Client: My target is a bacterial cyclase, or possibly one domain of it. Where does my nanobody sit on it?

Target sequence: MFTLQIEHKIKDFALWKAAFDRDPVNRAASGVTAYRINQPVDDPHFVVVELDFEQREQAEALLANLQAKVWNSAEAAPALEGTPKTRILQGAA

Starting nanobody: QVQLVESGGGLVQPGGSLRLSCAASGRTFSDSIMNWVRQPPGKGLEWVSGINPDEDFPTYADSVEGRFTIIRDNDKKMVYLQMTSLKTEDTAVYYCARTRPGDVKLEYEGQGTQVTVSS

Consultant: The site runs from target Asp21 to Tyr35, through helix and loop into a strand, with Ala76 alongside. Numbering is sequential along each chain and follows no antibody scheme. Every structure and outcome here is a computed prediction, untested by experiment.

In the starting design, binder Ile33 in CDR1 rests on target Asp23. In CDR2, Asn52 hydrogen-bonds to the backbone of target Arg22, Asp54 forms a salt bridge with that arginine, and Phe57 lies against target Arg22, Pro24 and Ala76. Binder Asp56 sits near the like charge of target Glu75. Binder Asn35 hydrogen-bonds to target Asn26, which binder Thr59 also touches, and framework Trp47 covers target Ala29. In CDR3, Val104 meets target Val32, Thr33 and Tyr35, while Leu106 leans on target Ala28.

Client: Taking that design as the incumbent, what do the binder substitutions T99Y and V104L do?

Consultant: Predicted affinity decreases sharply. Binder Thr99 only grazes target Ala28, while Val104 fits against the start of the target strand. The variant has no reliable placement, so its contacts are unknown. Two larger side chains may crowd CDR3, but neither can be blamed individually.

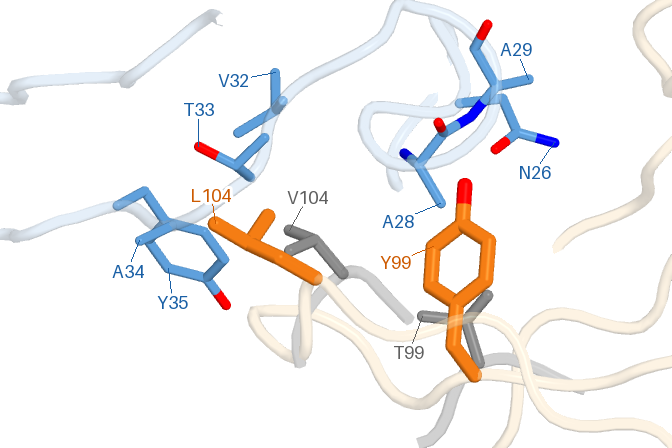
T99Y and V104L overlaid on the incumbent's pose near target Ala28, Val32 and Tyr35, with old side chains gray, new ones orange and target residues blue. Only one of the repeated predictions is pictured each time, with dashes for its possible hydrogen bonds; a bond that most other predictions lack is treated as absent in the text.

Client: What about T59D with T99D?

Consultant: That variant ranks far lower. The threonines lie by target Asn26 and Ala28, and no dependable complex emerges with aspartates in their place. Extra negative charge plausibly suits this site poorly, since the target already carries Asp21 and Asp23.

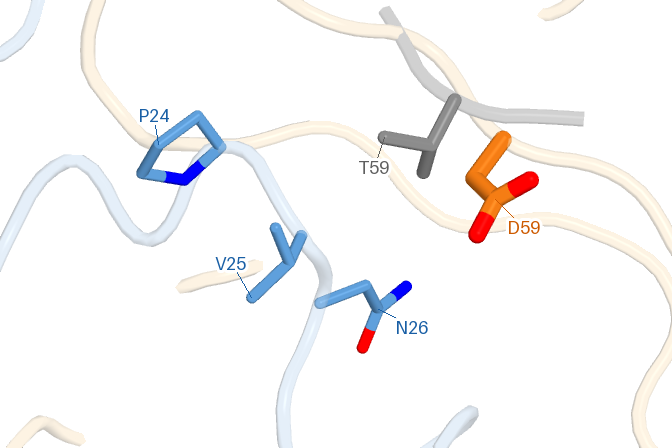
T59D beside target Pro24, Val25 and Asn26.

Client: How do G102K and L106K fare in CDR3?

Consultant: They score below the incumbent. Binder Gly102 skims target Tyr35, and Leu106 gives target Ala28 a nonpolar partner. Where the lysines settle is uncertain, but a charged group would be a poor match for alanine's methyl, and replacing glycine may restrict the loop.

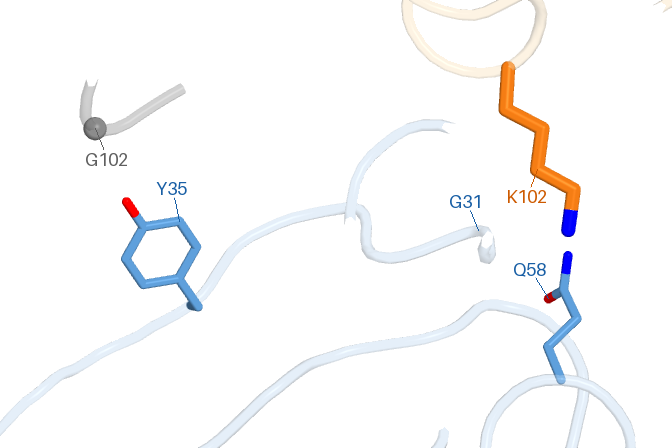
G102K overlaid on the incumbent's pose, with target Gly31, Tyr35 and Gln58.

Client: And T59D together with G102Y?

Consultant: Predicted affinity decreases. The substitutions replace the threonine against target Asn26 and the glycine near target Tyr35, and the variant cannot be placed with confidence. Both variants containing T59D lose ground, although each carries a second change that could be responsible.

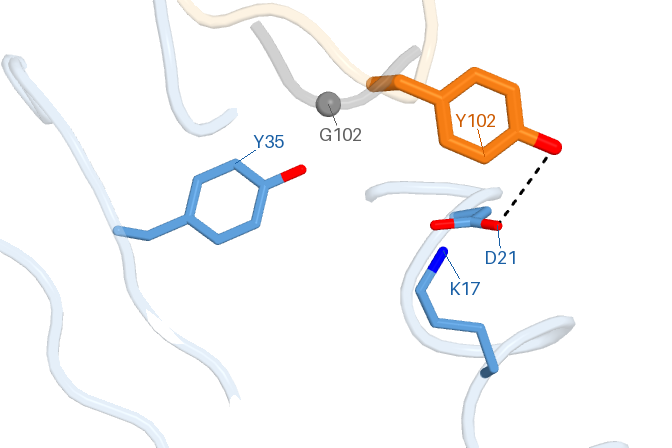
G102Y with target Lys17, Asp21 and Tyr35.

Client: What happens with T99N and V104T?

Consultant: The variant ranks lower, and its pose is unresolved. Threonine has nearly the shape of valine but swaps a methyl for a hydroxyl, which may be less welcome against target Val32 and Tyr35. The new asparagine, at a position bordering target Ala28, could also contribute.

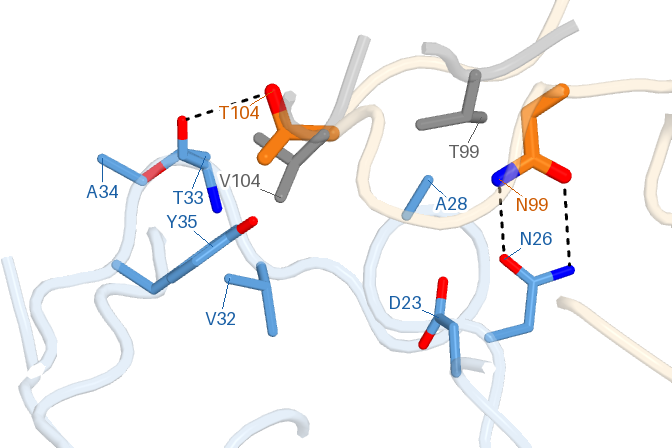
T99N and V104T with target Asn26, Ala28, Val32 and Tyr35.

Client: Suppose the pair is N35T and V104Q.

Consultant: It scores far below the incumbent. Binder Asn35 supplies a hydrogen bond to target Asn26 that a shorter threonine might not reach, and glutamine puts a polar amide where Val104 offers the strand a hydrophobic surface. With no trustworthy pose, both explanations remain inferences.

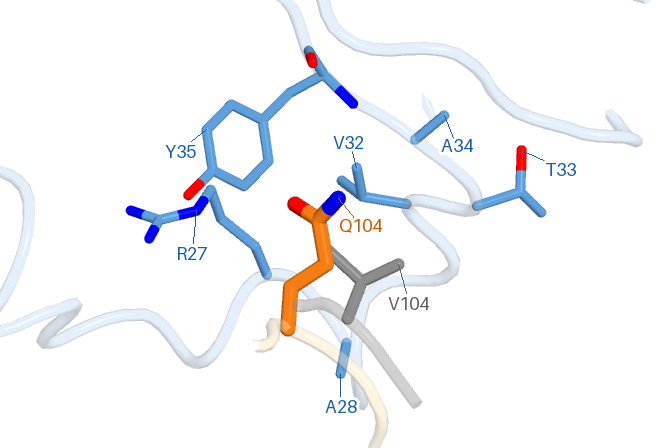
V104Q among target Arg27, Val32, Thr33 and Tyr35.

Client: Where do D54E and D103L rank?

Consultant: Lower than the incumbent. Binder Asp54 pairs with target Arg22, whereas Asp103 just brushes target Tyr35. Glutamate keeps the charge but adds length and flexibility, and leucine removes a charge from CDR3. The modelled complex is too uncertain to show whether the salt bridge survives.

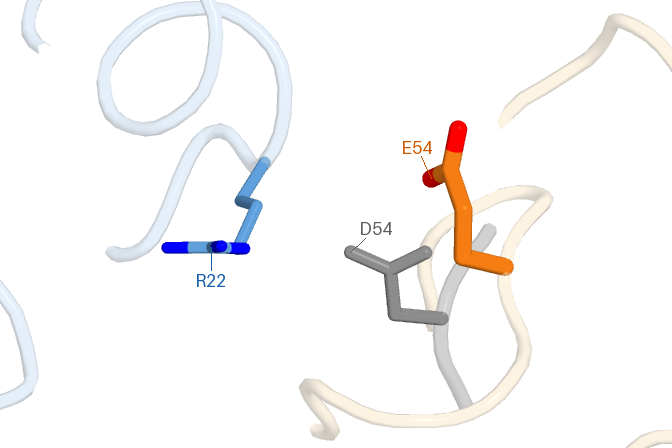
D54E beside target Arg22.

Client: What is the result for D54A with L106V?

Consultant: Predicted affinity decreases, so the starting design remains the incumbent. Alanine cannot form the salt bridge to target Arg22, and valine has less reach toward target Ala28 than leucine. Either loss could matter, but there is no settled pose to inspect.

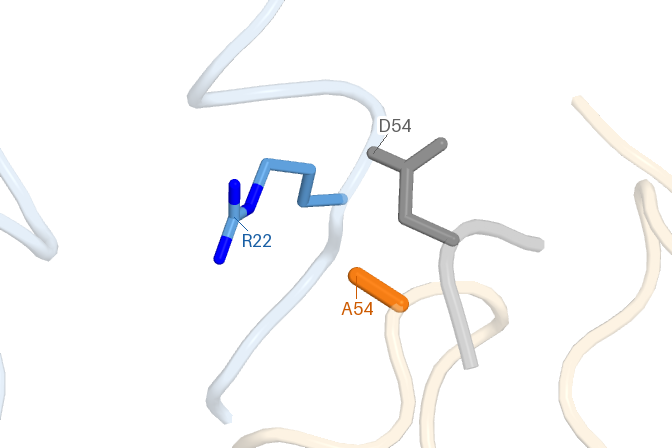
D54A beside target Arg22.

Client: How about F57Y and L106F?

Consultant: Predicted affinity increases, and this variant becomes the incumbent. Binder Phe106 covers target Ala28 and Ala29, where leucine reaches only Ala28. Small helical side chains leave a flat, nonpolar patch that plausibly suits a ring. Binder Tyr57 keeps target Pro24 but gives up phenylalanine's packing on Arg22 and Ala76. The contacts make position 106 the easier explanation, though the substitutions arrive together and both carry forward.

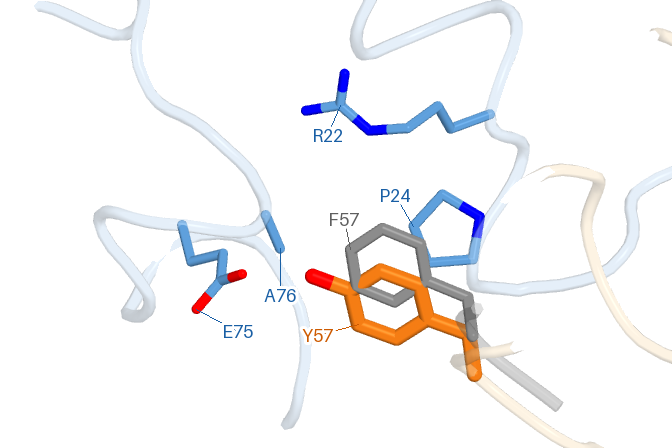
F57Y with target Arg22, Pro24, Glu75 and Ala76.

Client: On that background, what do T59S and V104L do?

Consultant: Predicted affinity is essentially unchanged, and the incumbent stays. Binder position 59 makes only glancing contact with either residue. Leu104 trades target Ala28 for Arg27 and Ala34 while keeping Val32, Thr33 and Tyr35. Binder Ile33 and Pro53 also pick up target Asn26 and Arg22, respectively, without net benefit. Leucine thus seems tolerable here, which casts suspicion on T99Y in the first variant, although the background differs.

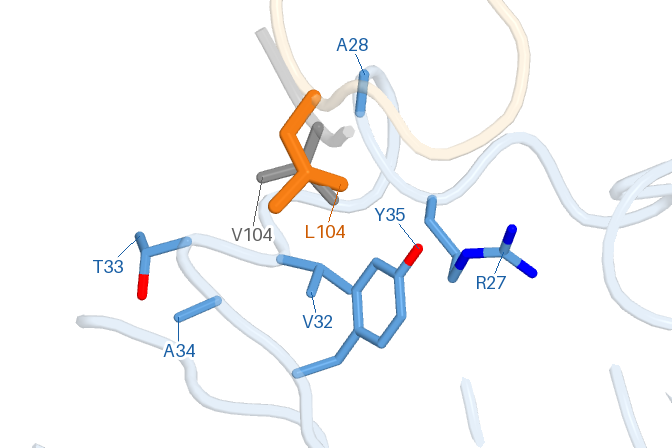
V104L with target Arg27, Ala28 and Val32 through Tyr35.

Client: What comes of G50Y and T99F?

Consultant: The variant ranks far lower. Binder Gly50, at the base of CDR2, and Thr99 lie just within reach of target Asn26 and Ala28, respectively. With rings at both positions, no convincing complex appears. Light contact need not mean spare room, and these rings may hold the surfaces apart.

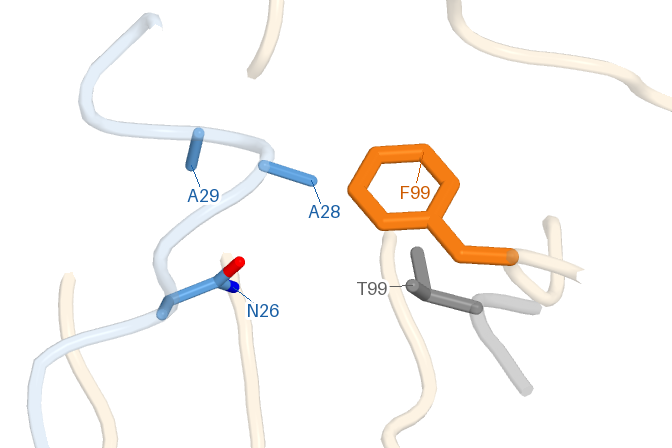
T99F overlaid on the incumbent's pose near target Asn26, Ala28 and Ala29.

Client: And I33T with E55G?

Consultant: This pair scores above the incumbent, and both substitutions carry forward. Binder Thr33 hydrogen-bonds to target Asp23, where isoleucine merely rests against it, and a hydroxyl is a natural partner for an acidic residue. Elsewhere, binder Pro53 gains packing on target Arg22, Thr59 a hydrogen bond to target Asn26, and Thr99 firmer contact with target Ala28. Position 55 has no persistent contact before or after. Glycine might help through loop shape or reduced negative charge, so the credit stays shared.

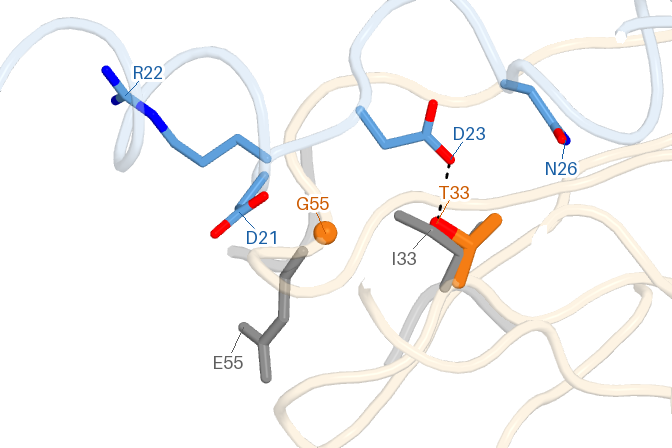
I33T and E55G with target Asp21, Arg22, Asp23 and Asn26.

Client: How does N52E with D103M compare with this new incumbent?

Consultant: Predicted affinity decreases steeply. Binder Asn52 hydrogen-bonds to the backbone of target Arg22, while Asp103 hardly meets target Tyr35. The variant's placement is unreliable, but glutamate lacks the amide's hydrogen-bond donor and would bring negative charge near target Asp23, making it the likelier cause.

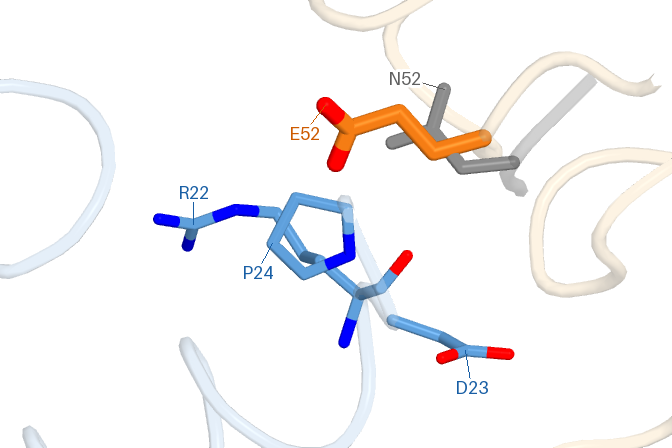
N52E near target Arg22, Asp23 and Pro24.

Client: What about G50Y with Y57F?

Consultant: It scores far below the incumbent and has no credible pose. Binder Gly50 lies close to target Asn26, and Tyr57 sits on target Pro24. Because Phe57 is accommodated in the starting design and both G50Y variants fall heavily, crowding at position 50 is the more plausible reading.

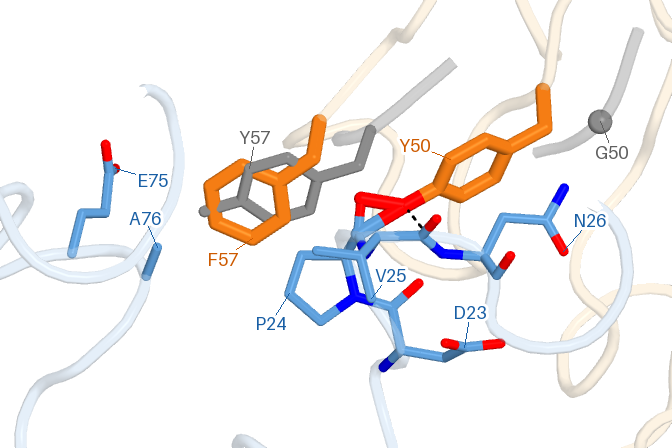
G50Y and Y57F with target Pro24, Asn26, Glu75 and Ala76.

Client: What do G102N and F106P give?

Consultant: A variant that ranks lower. In the incumbent, the backbone of binder Gly102 hydrogen-bonds to target Tyr35; Asn102 bonds to target Lys17 instead. Pro106 scarcely reaches target Ala28, giving up the ring's coverage of both alanines. Binder Thr59 also loses its bond to target Asn26, and Val104 its contact with target Ala28. The new hydrogen bond apparently does not repay those losses.

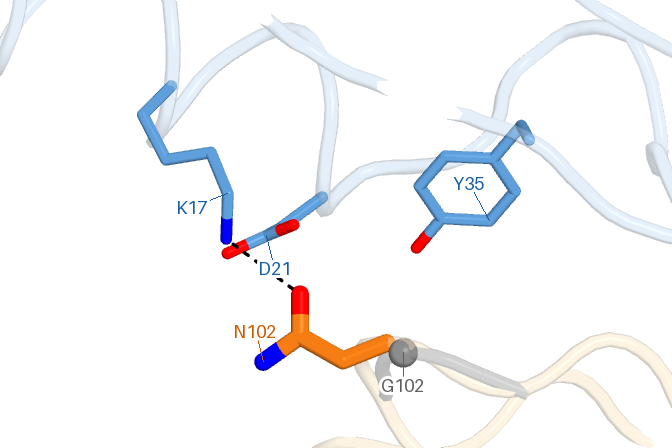
G102N with target Lys17, Asp21 and Tyr35.

Client: And if the substitutions are Y57L and G102M?

Consultant: Predicted affinity decreases greatly. Binder Leu57 still meets target Pro24, but Met102 only brushes target Lys17, Asp21 and Tyr35, without glycine's backbone hydrogen bond. Target Arg22 also loses the bond from binder Asn52 and the packing from Pro53. Every replacement of Gly102 so far accompanies a decline, suggesting that the loop favors glycine, though none is tested alone.

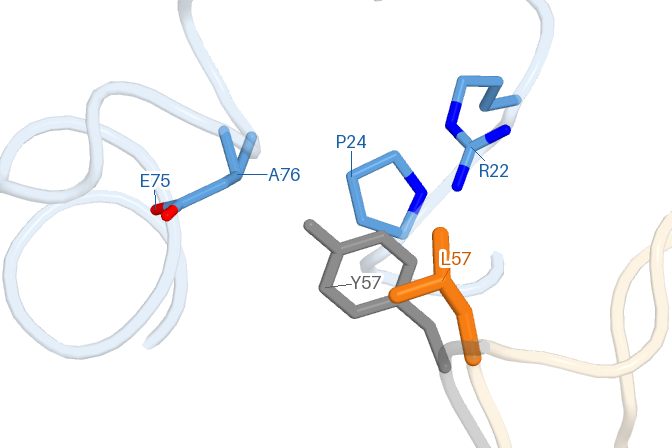
Y57L with target Arg22, Pro24, Glu75 and Ala76.

Client: How do D54G and Y57P fare in CDR2?

Consultant: They rank far lower. Binder Asp54 only grazes target Arg22 in this incumbent, whereas Tyr57 rests on target Pro24, and neither replacement holds a steady contact. Binder Asn52 gains a bond to the backbone of target Asp23, but binder Thr33 and Thr59 lose their hydrogen bonds and Pro53 its packing. Glycine loosens a backbone and proline constrains it, so together they may reshape the loop and disturb its neighbors.

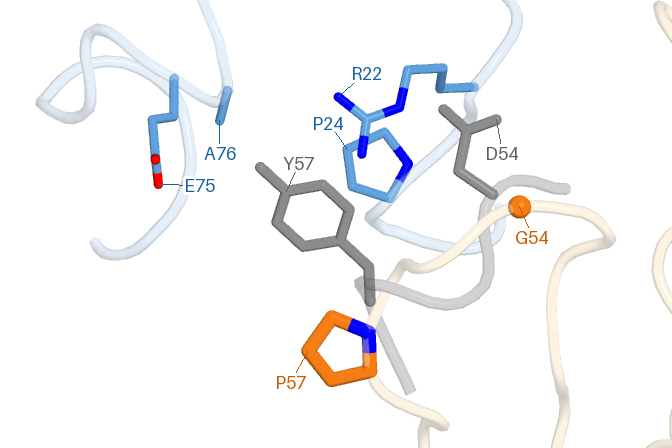
D54G and Y57P with target Arg22, Pro24, Glu75 and Ala76.

Client: What is predicted for Y57F with V104I?

Consultant: The variant scores below the incumbent. Binder Phe57 keeps target Pro24 and adds Ala76. Ile104 retains target Val32, Thr33 and Tyr35 but loses Ala28, as does binder Thr99. The extra carbon may ease CDR3 away from the helix, or the missing tyrosine hydroxyl may matter in a way the contacts do not show.

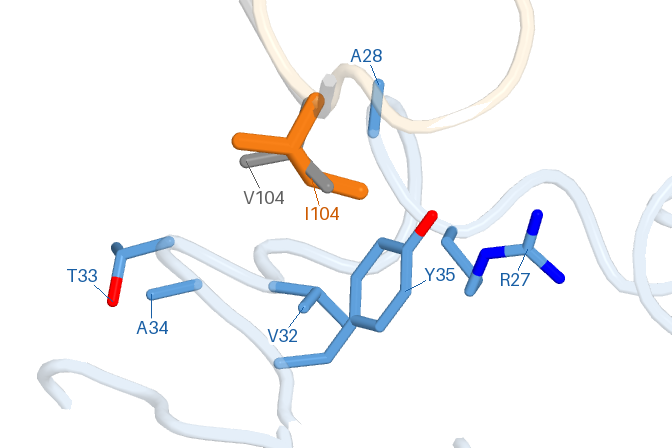
V104I with target Arg27, Ala28 and Val32 through Tyr35.

Client: And N52H with Y57F?

Consultant: Predicted affinity decreases by a wide margin. The substitutions alter the partners of target Arg22 and Pro24, and the resulting pose is indeterminate. Histidine can hydrogen-bond, but its ring may not fit where asparagine meets the target backbone. Both variants replacing binder Asn52 fall heavily, consistent with a need for that compact amide.

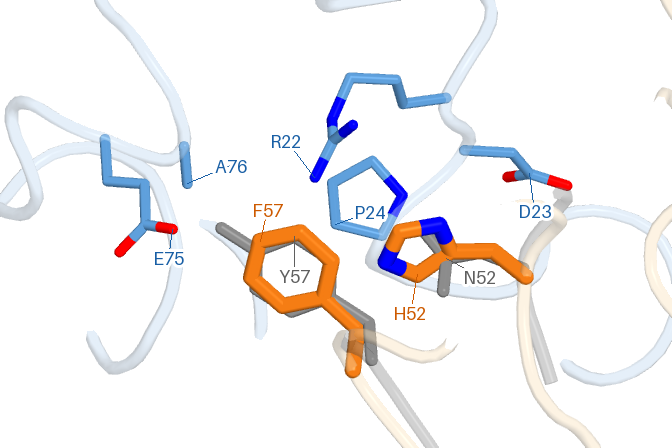
N52H and Y57F with target Arg22, Asp23, Pro24 and Ala76.

Client: Which design comes out best overall?

Consultant: The one carrying I33T, E55G, F57Y and L106F. It ranks far higher than the starting nanobody, and its predicted interface is moderately confident.

Final nanobody: QVQLVESGGGLVQPGGSLRLSCAASGRTFSDSTMNWVRQPPGKGLEWVSGINPDGDYPTYADSVEGRFTIIRDNDKKMVYLQMTSLKTEDTAVYYCARTRPGDVKFEYEGQGTQVTVSS

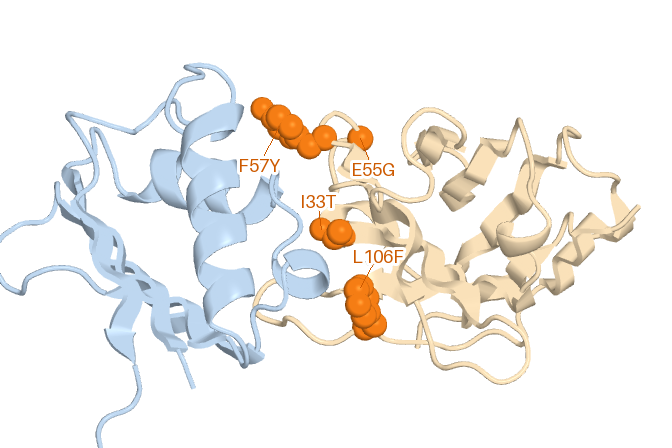
The whole final complex, with the target pale blue, the binder pale orange and the side chains that differ from the start as orange spheres.

Client: So what does this target want from a binder?

Consultant: The predictions favor compact, neutral hydrogen-bonding residues along the polar part of the site: binder Asn52 for the backbone of target Arg22, binder Thr33 for target Asp23, and binder Asn35 and Thr59 for target Asn26. Beside them, they favor binder Pro53 against target Arg22 and a ring at position 57, preferably tyrosine, on target Pro24.

For the target's Ala28 and Ala29, they favor aromatic cover from binder Trp47 and Phe106, with the small Thr99 alongside. Toward the target strand, they favor a modest aliphatic residue at binder position 104, valine or perhaps leucine, and glycine at 102, whose backbone bonds to target Tyr35.

They disfavor variants with rings at binder positions 50 or 99, added acids at 52, 59 or 99, polar residues at 104, any side chain at 102, or proline in place of the rings at 57 and 106. Because every variant changes two residues, each of these single-position preferences remains an inference.